The target was a cupin type-2 domain-containing protein from Actinomycetes, possibly a single domain of it.

Target sequence: MAGHDPLTLASTLAPFDFQTLAPFNDSAFCFFYGDKLPASDWELHPDTDELLLILRGKVTVEILTDTDSHRIPLTAGQFVIVPKGHWHRHLDVDHVVELFYTPGTTIESTAEDPRTA

Starting nanobody, numbered sequentially rather than by an antibody scheme: QVQLVESGGGSVQAGGSLRLSCVASGDISKIRALGWFRQAPGKEREGVAALNIVIRRTYYADSVKGRFTVSLDNAKNTVYLQMNSLKPEDTALYYCAAGNNIRWFLLGGNFYNYWGQGTQVTVSA

Computed backbone of the complex, before any changes:
């Protein structure tokens, strides 16, 4: 058993190079460092909720419902749960270190609005 | 250098199944992602399915969700694409790709460093 220090490990990472941090149930906690990104592509996890926890920096997580868009700004110490089946993306990534937990599969889309694809 | 060799393509009627294989060889210790792309005549190449090897996360285009499954056999250095419930619009040349400098957008082909020569899949009505 050991403590984990993703902030120290992040100092050695290339931007957006996802890393496994520790196993957790049938999946793992992972993390990345992101320097600058105005917008990611869209993701959807059909079977699982997703934890996004910000350890450093800032980002806005956009989560779509059937009819609306919710933009949730996050800074260090804050997190959001992305409900399964909801398209989401990262906006305005600014030197973020993010821990994430996302078991299961991921669907991606490059569409401007993935709900109409 | 990394070499990728696809196999398993062929002709099948709509509703059928095929399994594509891609054997990776060479300096594969630095590969972080494996992906399947396809290109139909007159269309741009598009990402179909991918695997981030480091975090073991799979990715699919919405158009193949629930029908295609990507998997990796580490012992054989082989990535597979199981294609079920095939449709005529799945007709394309299918490419295996590998990346050693990955970003989280795995269905975008710009970050893949190594490409196979492709295997043809033809789905008749």
């Amino acid at each position: 058993m050991a403590g984990h220090d993703p902030l120290t490990l992040a100092s050695t990472l290339a931007p957006f190079d996802f890393q496994t941090l520790a196993p957790f149930n049938d999946s793992a906690f992972c993390f990345f460092y992101g320097d600058k990104l105005p917008a990611s592509d869209w993701e959807l996890h059909p079977d699982t909720d997703e934890l996004l926890l910000i350890l450093r920096g800032k980002v806005t997580v956009e989560i779509l419902t059937d009819t609306d868009s919710h933009r949730i700004p996050l800074t260090a110490g804050q997190f959001v749960i992305v409900p399964k089946g909801h398209w989401h993306r990262h906006l305005d990534v600014d030197h973020v270190v993010e821990l994430f937990y996302t078991p299961g599969t991921t669907i991606e889309s490059t569409a401007e609005d993935p709900r109409t694809a | 250098q990394v070499q990728l060799v696809e196999s398993g393509g062929g002709s099948v009627q709509a509703g059928g199944s095929l399994r594509l294989s891609c054997v990776a060889s060479g300096d594969i210790s630095k590969i972080r992602a494996l992906g399947w792309f396809r290109q139909a005549p007159g269309k741009e190449r598009e990402g179909v399915a991918a695997l981030n090897i480091v975090i073991r996360r799979t990715y699919y285009a919405d158009s193949v969700k629930g029908r295609f499954t990507v998997s990796l056999d580490n012992a054989k250095n082989t990535v597979y694409l199981q294609m079920n419930s095939l449709k005529p619009e799945d007709t394309a040349l299918y490419y295996c790709a590998a990346g050693n400098n990955i970003r989280w957008f795995l269905l975008g082909g710009n970050f893949y460093n190594y490409w196979g020569q492709g295997t043809q899949v033809t789905v008749s009505a």

All structures and outcomes here were computed by modelling, and none was measured in an experiment.

The first design carried R103Y in the binder's CDR3, where Arg103 only grazed the target's Pro15 and Phe16. It was predicted to bind worse than the starting sequence, which remained the parent. The tyrosine variant could not be placed reliably on the target, and the arginine's faint contacts did not explain the drop.

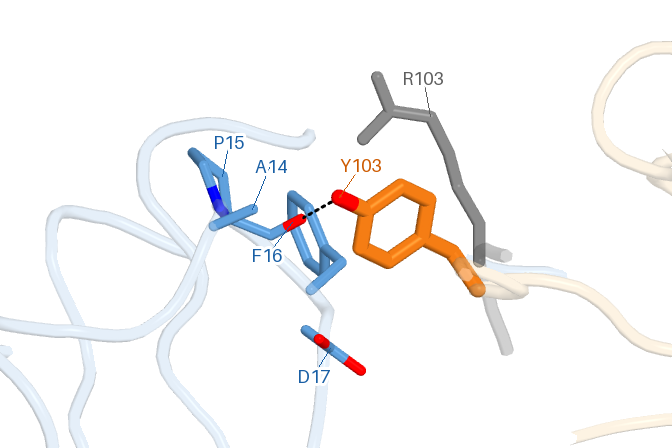
R103Y near the target's Pro15 and Phe16, with the old side chain in gray, the new one in orange and target residues in blue. Throughout, dashed lines are the polar contacts of just the one model drawn; the discussion ignores those that don't recur across predictions.

Next door, I102Y replaced an isoleucine that brushed the target's Phe16 and Asp17. Computed binding stayed about level, and the mutation was not kept. Tyr102 lay against the target's Phe18 and hydrogen-bonded to its Thr20, but these new contacts brought no clear advantage.

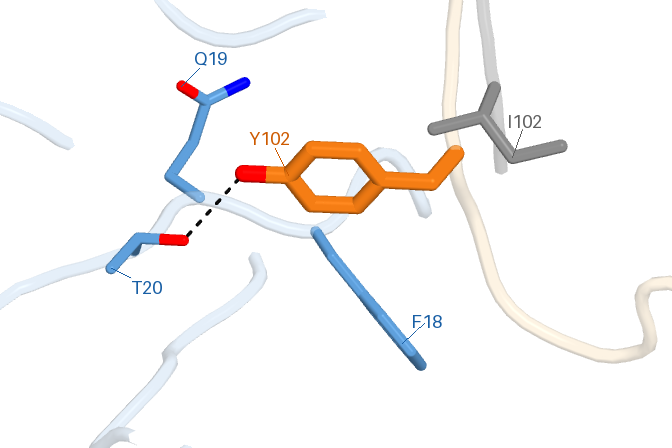
I102Y with the target's Phe18, Gln19 and Thr20, the old binder laid onto the new pose.

In CDR2, Y59F removed the hydroxyl from a tyrosine that rested on the target's Thr106 and Glu108. This design ranked lower than the parent sequence and gave no trustworthy pose. The hydroxyl may matter beside these polar residues, although no hydrogen bond from it had been seen.

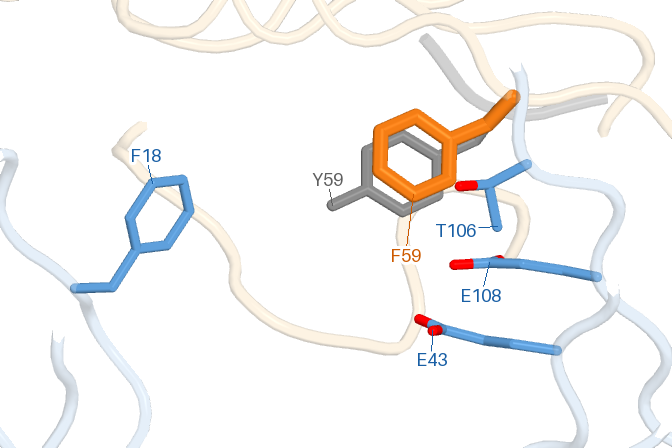
Y59F with the target's Phe18, Glu43, Thr106 and Glu108.

Y59L put a branched aliphatic side chain in place of the same ring over the target's Thr106 and Glu108. Computed binding went down, and Tyr59 stayed. The placement of the variant was uncertain, so it could only be inferred that a hydrophobic side chain alone was not enough here.

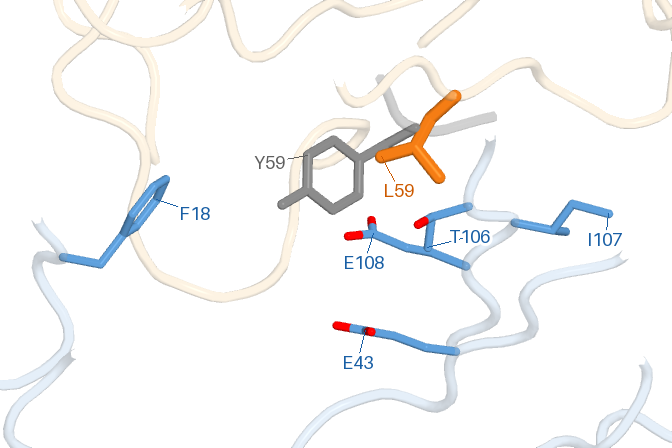
Y59L with the target's Phe18, Glu43 and Thr106 to Glu108.

N101P changed a CDR3 asparagine that had no consistent contact with the target. The design was predicted to bind better and became the parent sequence. Pro101 itself hardly reached the target's Phe18, but its neighbours gained: the binder's Arg103 now packed on Phe18 and formed a salt bridge with Glu98, and its Trp104 met Glu43. Proline restricts the backbone, so it may have held the loop in a shape that suited this surface.

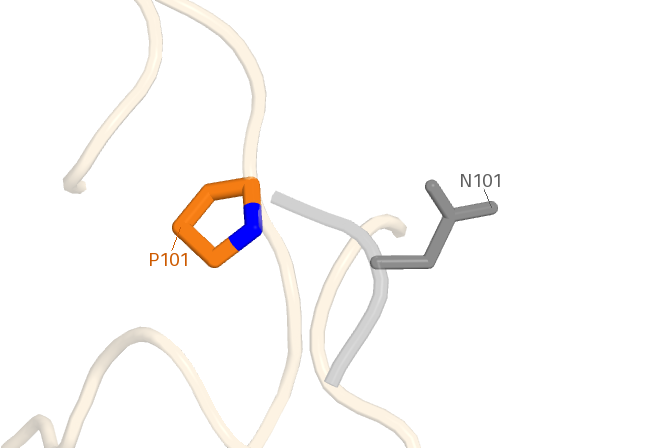
N101P, with the old binder laid onto the new pose and no target residue close enough to be drawn.

On this parent, W104Y shrank a CDR3 tryptophan that lay among the target's Phe16, Phe32, Leu37, Ser40, Glu43, His90 and Val93. The design ranked far lower and was dropped. No dependable pose emerged, but tyrosine's single ring probably could not fill the largely hydrophobic pocket as the indole did.

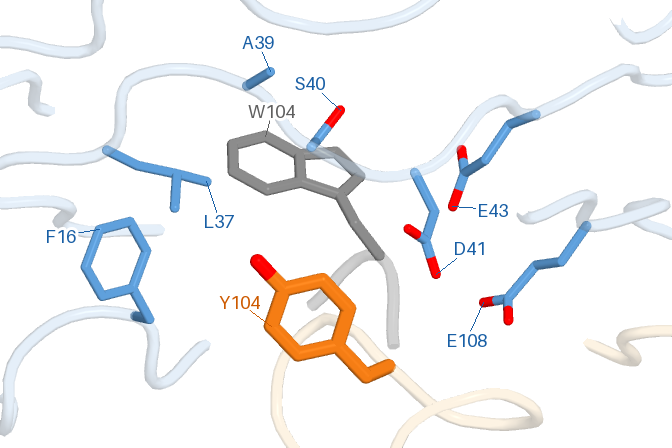
W104Y laid onto the earlier design's pose, with target residues including Phe16, Leu37, Ser40 and Glu43.

I102N put a polar amide where the binder's isoleucine packed on the target's Phe16. Predicted binding was essentially unchanged, so Ile102 was retained. Asn102 still touched Phe16, and the binder's Val54 reached Phe18. The binder's Arg103 traded its contacts with Phe18 and Glu98 for a salt bridge to Glu43, while Trp104 lost Val93. With tyrosine also neutral, position 102 appeared tolerant.

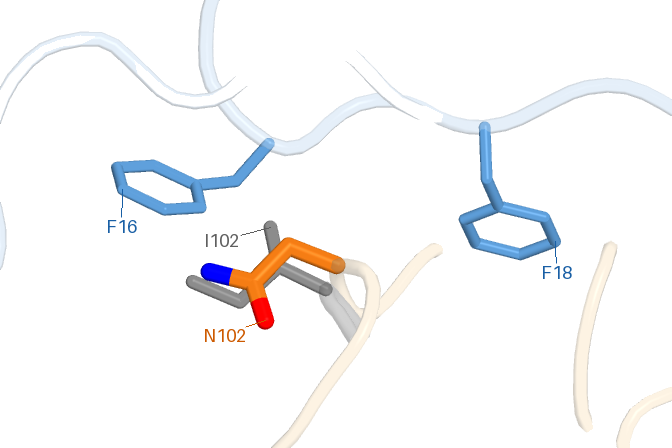
I102N with the target's Phe16 and Phe18.

Y59E swapped the binder's ring on the target's Thr106 and Glu108 for a carboxylate. This was expected to hurt badly, and the parent sequence stood. The model found no reliable arrangement for the complex. Besides losing the ring, the mutation put negative charge near the target's Glu108 and Glu43, and repulsion could explain why it fared worse than phenylalanine or leucine.

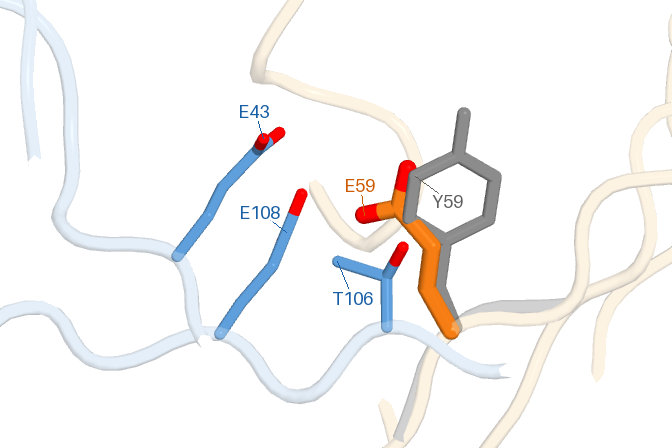
Y59E with the target's Glu43, Thr106 and Glu108.

R103Y was then made in the Pro101 background. Here the binder's Arg103 had a backbone hydrogen bond with the target's Phe16, packed on Phe18, Phe32 and Phe100, and formed salt bridges with Glu50 and Glu98. Computed binding fell, and the arginine stayed. Tyr103 kept Phe32 and Phe100 and hydrogen-bonded to Glu50, but the salt bridges and backbone bond were gone. The binder's Ile55 gained Phe100, while Asp62 lost Trp87 and Trp104 lost Glu43. A neutral hydroxyl seemed a poor substitute for positive charge beside these glutamates.

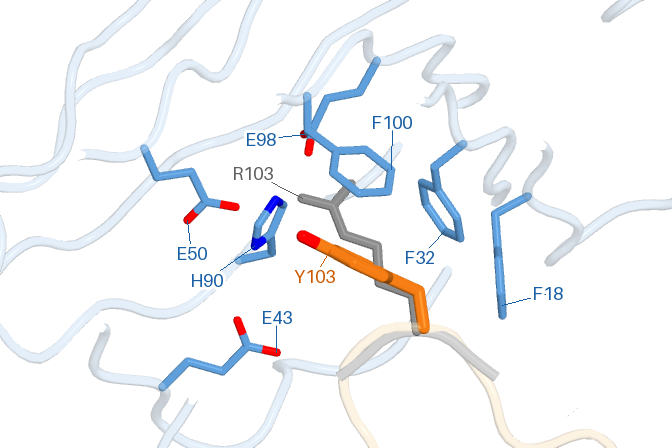
R103Y with target residues including Phe32, Glu50, Glu98 and Phe100.

W104E introduced an acid where the binder's tryptophan filled the pocket around the target's Phe16, Phe32, Leu37 and His90. The design was predicted to bind much worse and was discarded. Its pose was unresolved. Glutamate offers little nonpolar surface, and its charge would probably be unwelcome near the target's Asp41 and Glu43.

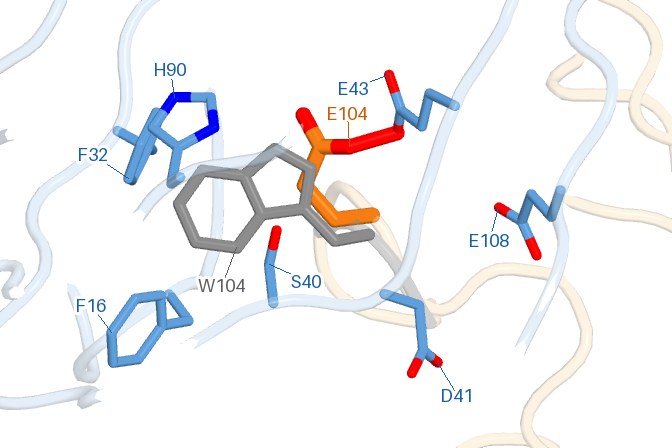
W104E with target residues including Phe16, Phe32, Asp41, Glu43 and His90.

R103F tried a plain aromatic ring in place of the binder's arginine, which sat among the target's phenylalanines and paired with Glu50 and Glu98. It ranked below the parent sequence and was not carried forward. Phe103 packed only on the target's Phe32. Arginine probably suited this mixed site because its long stem and flat tip can lie against rings while its charge meets the acids.

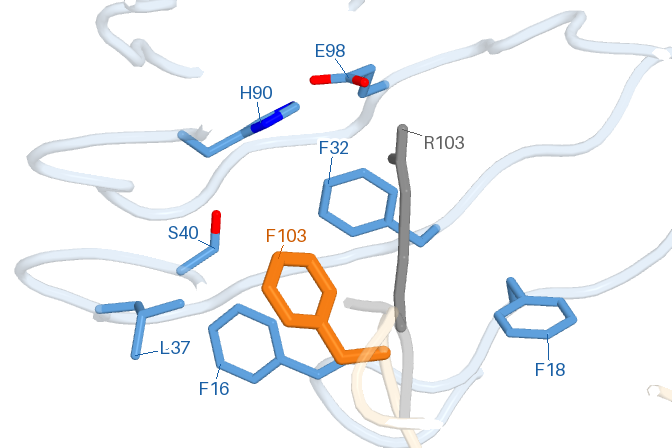
R103F with target residues including Phe16, Phe18, Phe32 and Glu98.

Y59L was repeated with Pro101 present, again replacing the tyrosine on the target's Thr106 and Glu108. The mutation was expected to hurt and was left behind. Leu59 held Thr106 but not Glu108. The binder's Val54 gained Phe18, yet its framework loosened, with Tyr60 losing the target's Ile107 and Asp62 losing both Trp87 and Ile107. This suggested that Tyr59 helped seat the adjoining stretch of the binder.

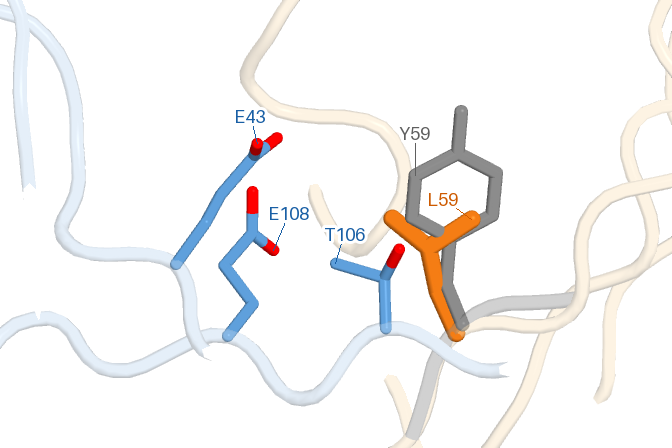
Y59L with the target's Glu43, Thr106 and Glu108.

L106T changed a CDR3 leucine whose contact was a hydrogen bond from its backbone to the target's Glu108. Computed binding went up, and this design became the parent sequence. The binder's Thr106 kept that bond. Its Arg103 gained a salt bridge with Glu43 but lost Glu98 and Phe18, and its Trp104 lost Val93. Much the same shift had accompanied the neutral I102N, so the contacts did not explain the gain. A small polar side chain may simply sit more comfortably beside a glutamate.

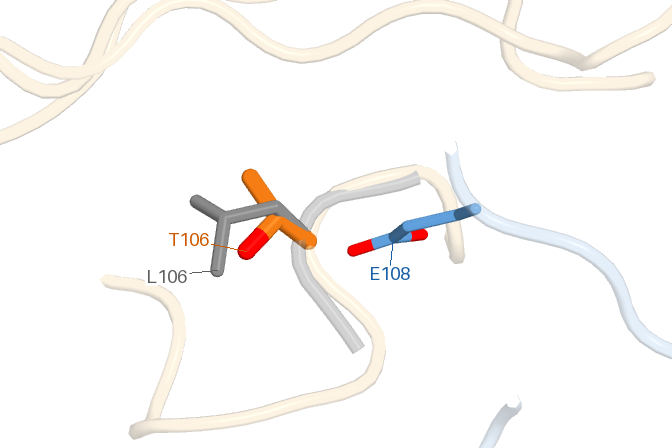
L106T with the target's Glu108.

W104Y was tested on the new parent, whose tryptophan touched the target's Phe16, Phe32, Leu37, Ser40 and His90. The design was predicted to bind far worse, so Trp104 remained. Tyr104 packed on Phe32, Ser40 and His90 and hydrogen-bonded to His90, but it missed Phe16 and Leu37. Neither that bond nor the return of the binder's Arg103 to Glu98 compensated, which pointed to hydrophobic filling as the pocket's main need.

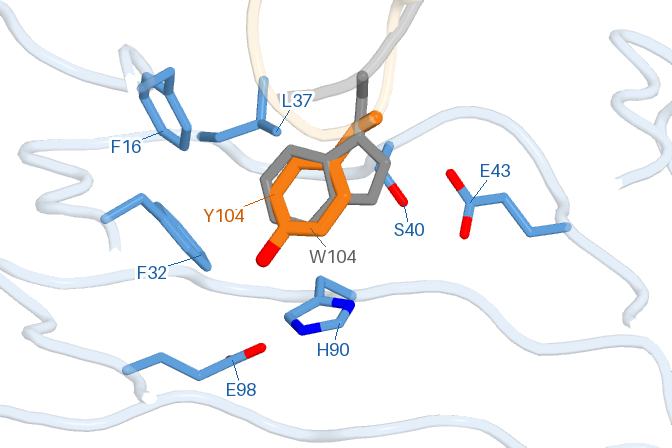
W104Y with target residues including Phe16, Phe32, Leu37 and His90.

R57K altered a CDR2 arginine that formed a salt bridge with the target's Glu43 and a hydrogen bond with its Thr106. The design ranked higher and took over as the parent sequence. Lys57 gave up the salt bridge, kept the bond to Thr106 and added hydrogen bonds to the backbone of the target's Thr102 and Gly104. Its compact amine may fit the carbonyls of this loop better than a broad guanidinium. Elsewhere, the binder's Arg103 moved from Glu43 back to Glu98, Trp104 regained Val93 and Phe105 met Leu37, while Ile55 lost Cys30 and Tyr59 lost Glu108.

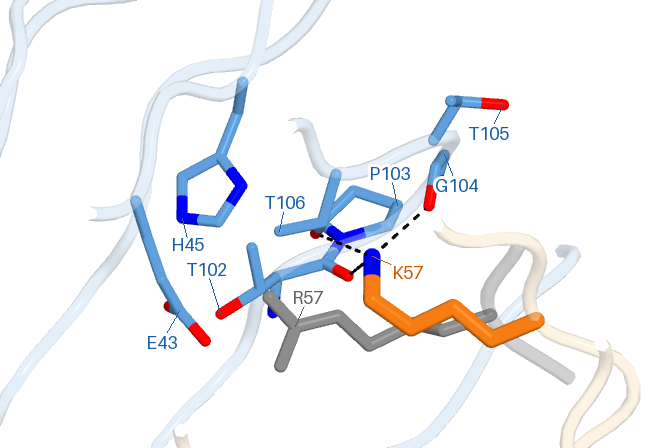
R57K with the target's Glu43, His45 and Thr102 to Thr106.

With Lys57 in place, R103Y again replaced the arginine that bonded to the target's Phe16 backbone, lay against Phe18, Phe32 and Phe100, and paired with Glu50 and Glu98. Predicted binding went down, and the parent sequence was kept. Tyr103 preserved the packing on those rings but none of the polar bonds. The binder's Lys57 gained packing on Thr102, while Trp104 lost Phe16 and Phe105 lost Leu37. Aromatic contact apparently could not stand in for the charge.

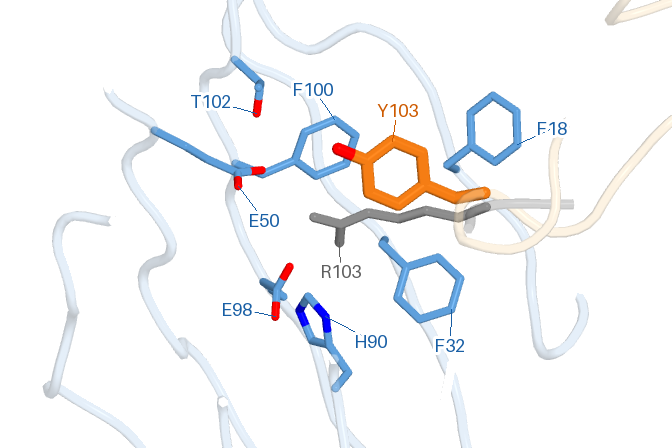
R103Y with target residues including Phe18, Phe32, Glu50, Glu98 and Phe100.

G108R added a long basic side chain at a CDR3 glycine that had no lasting contact with the target. The mutation was expected to help and was carried forward. Arg108 formed a salt bridge with the target's Asp41 and packed on Thr110, so the gain probably came from reaching an acid with a complementary charge. The binder's Lys57 also packed on Thr102 and Tyr59 recovered Glu108, although Asp62 lost a backbone hydrogen bond with Glu108 and Leu107 lost its packing there.

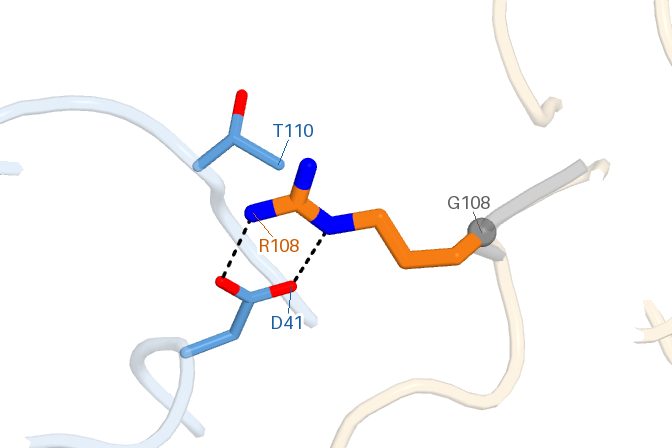
G108R with the target's Asp41 and Thr110.

That design, combining N101P, L106T, R57K and G108R, was the best overall. It was predicted to bind far better than the starting nanobody, and its interface was modelled with confidence.

Final sequence: QVQLVESGGGSVQAGGSLRLSCVASGDISKIRALGWFRQAPGKEREGVAALNIVIRKTYYADSVKGRFTVSLDNAKNTVYLQMNSLKPEDTALYYCAAGNPIRWFTLRGNFYNYWGQGTQVTVSA

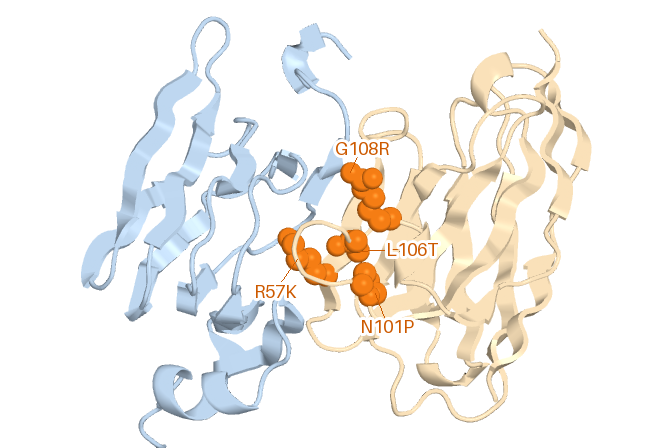
The final complex, with the target in pale blue, the binder in pale orange and the side chains that differ from the start as orange spheres.

For this target, the predictions favored a CDR3 anchored by Trp104 and Arg103. Binder position 104 needed a large hydrophobic ring system to span the target's Phe16, Phe32, Leu37 and His90. Position 103 did best with arginine, which could both pack among phenylalanines and pair with Glu50 and Glu98. Around these anchors, the models preferred proline at 101, an arginine at 108 to reach the target's Asp41, and threonine at 106, which in the final model made a further hydrogen bond to the target's Glu108. Position 102 tolerated both substitutions tried.

The other main contact ran along the target's Thr102 to Glu108. There the predictions favored lysine at binder position 57 to bond with the target's backbone, and tyrosine at 59 over Thr106 and Glu108. The binder's Thr58 and Tyr60 paired backbone to backbone with this strand, though neither was mutated. The changes to avoid, by these predictions, were shrinking Trp104, exchanging Arg103 for a neutral ring, replacing Tyr59 even with phenylalanine, and putting an acid at 59 or 104 against this already acidic surface.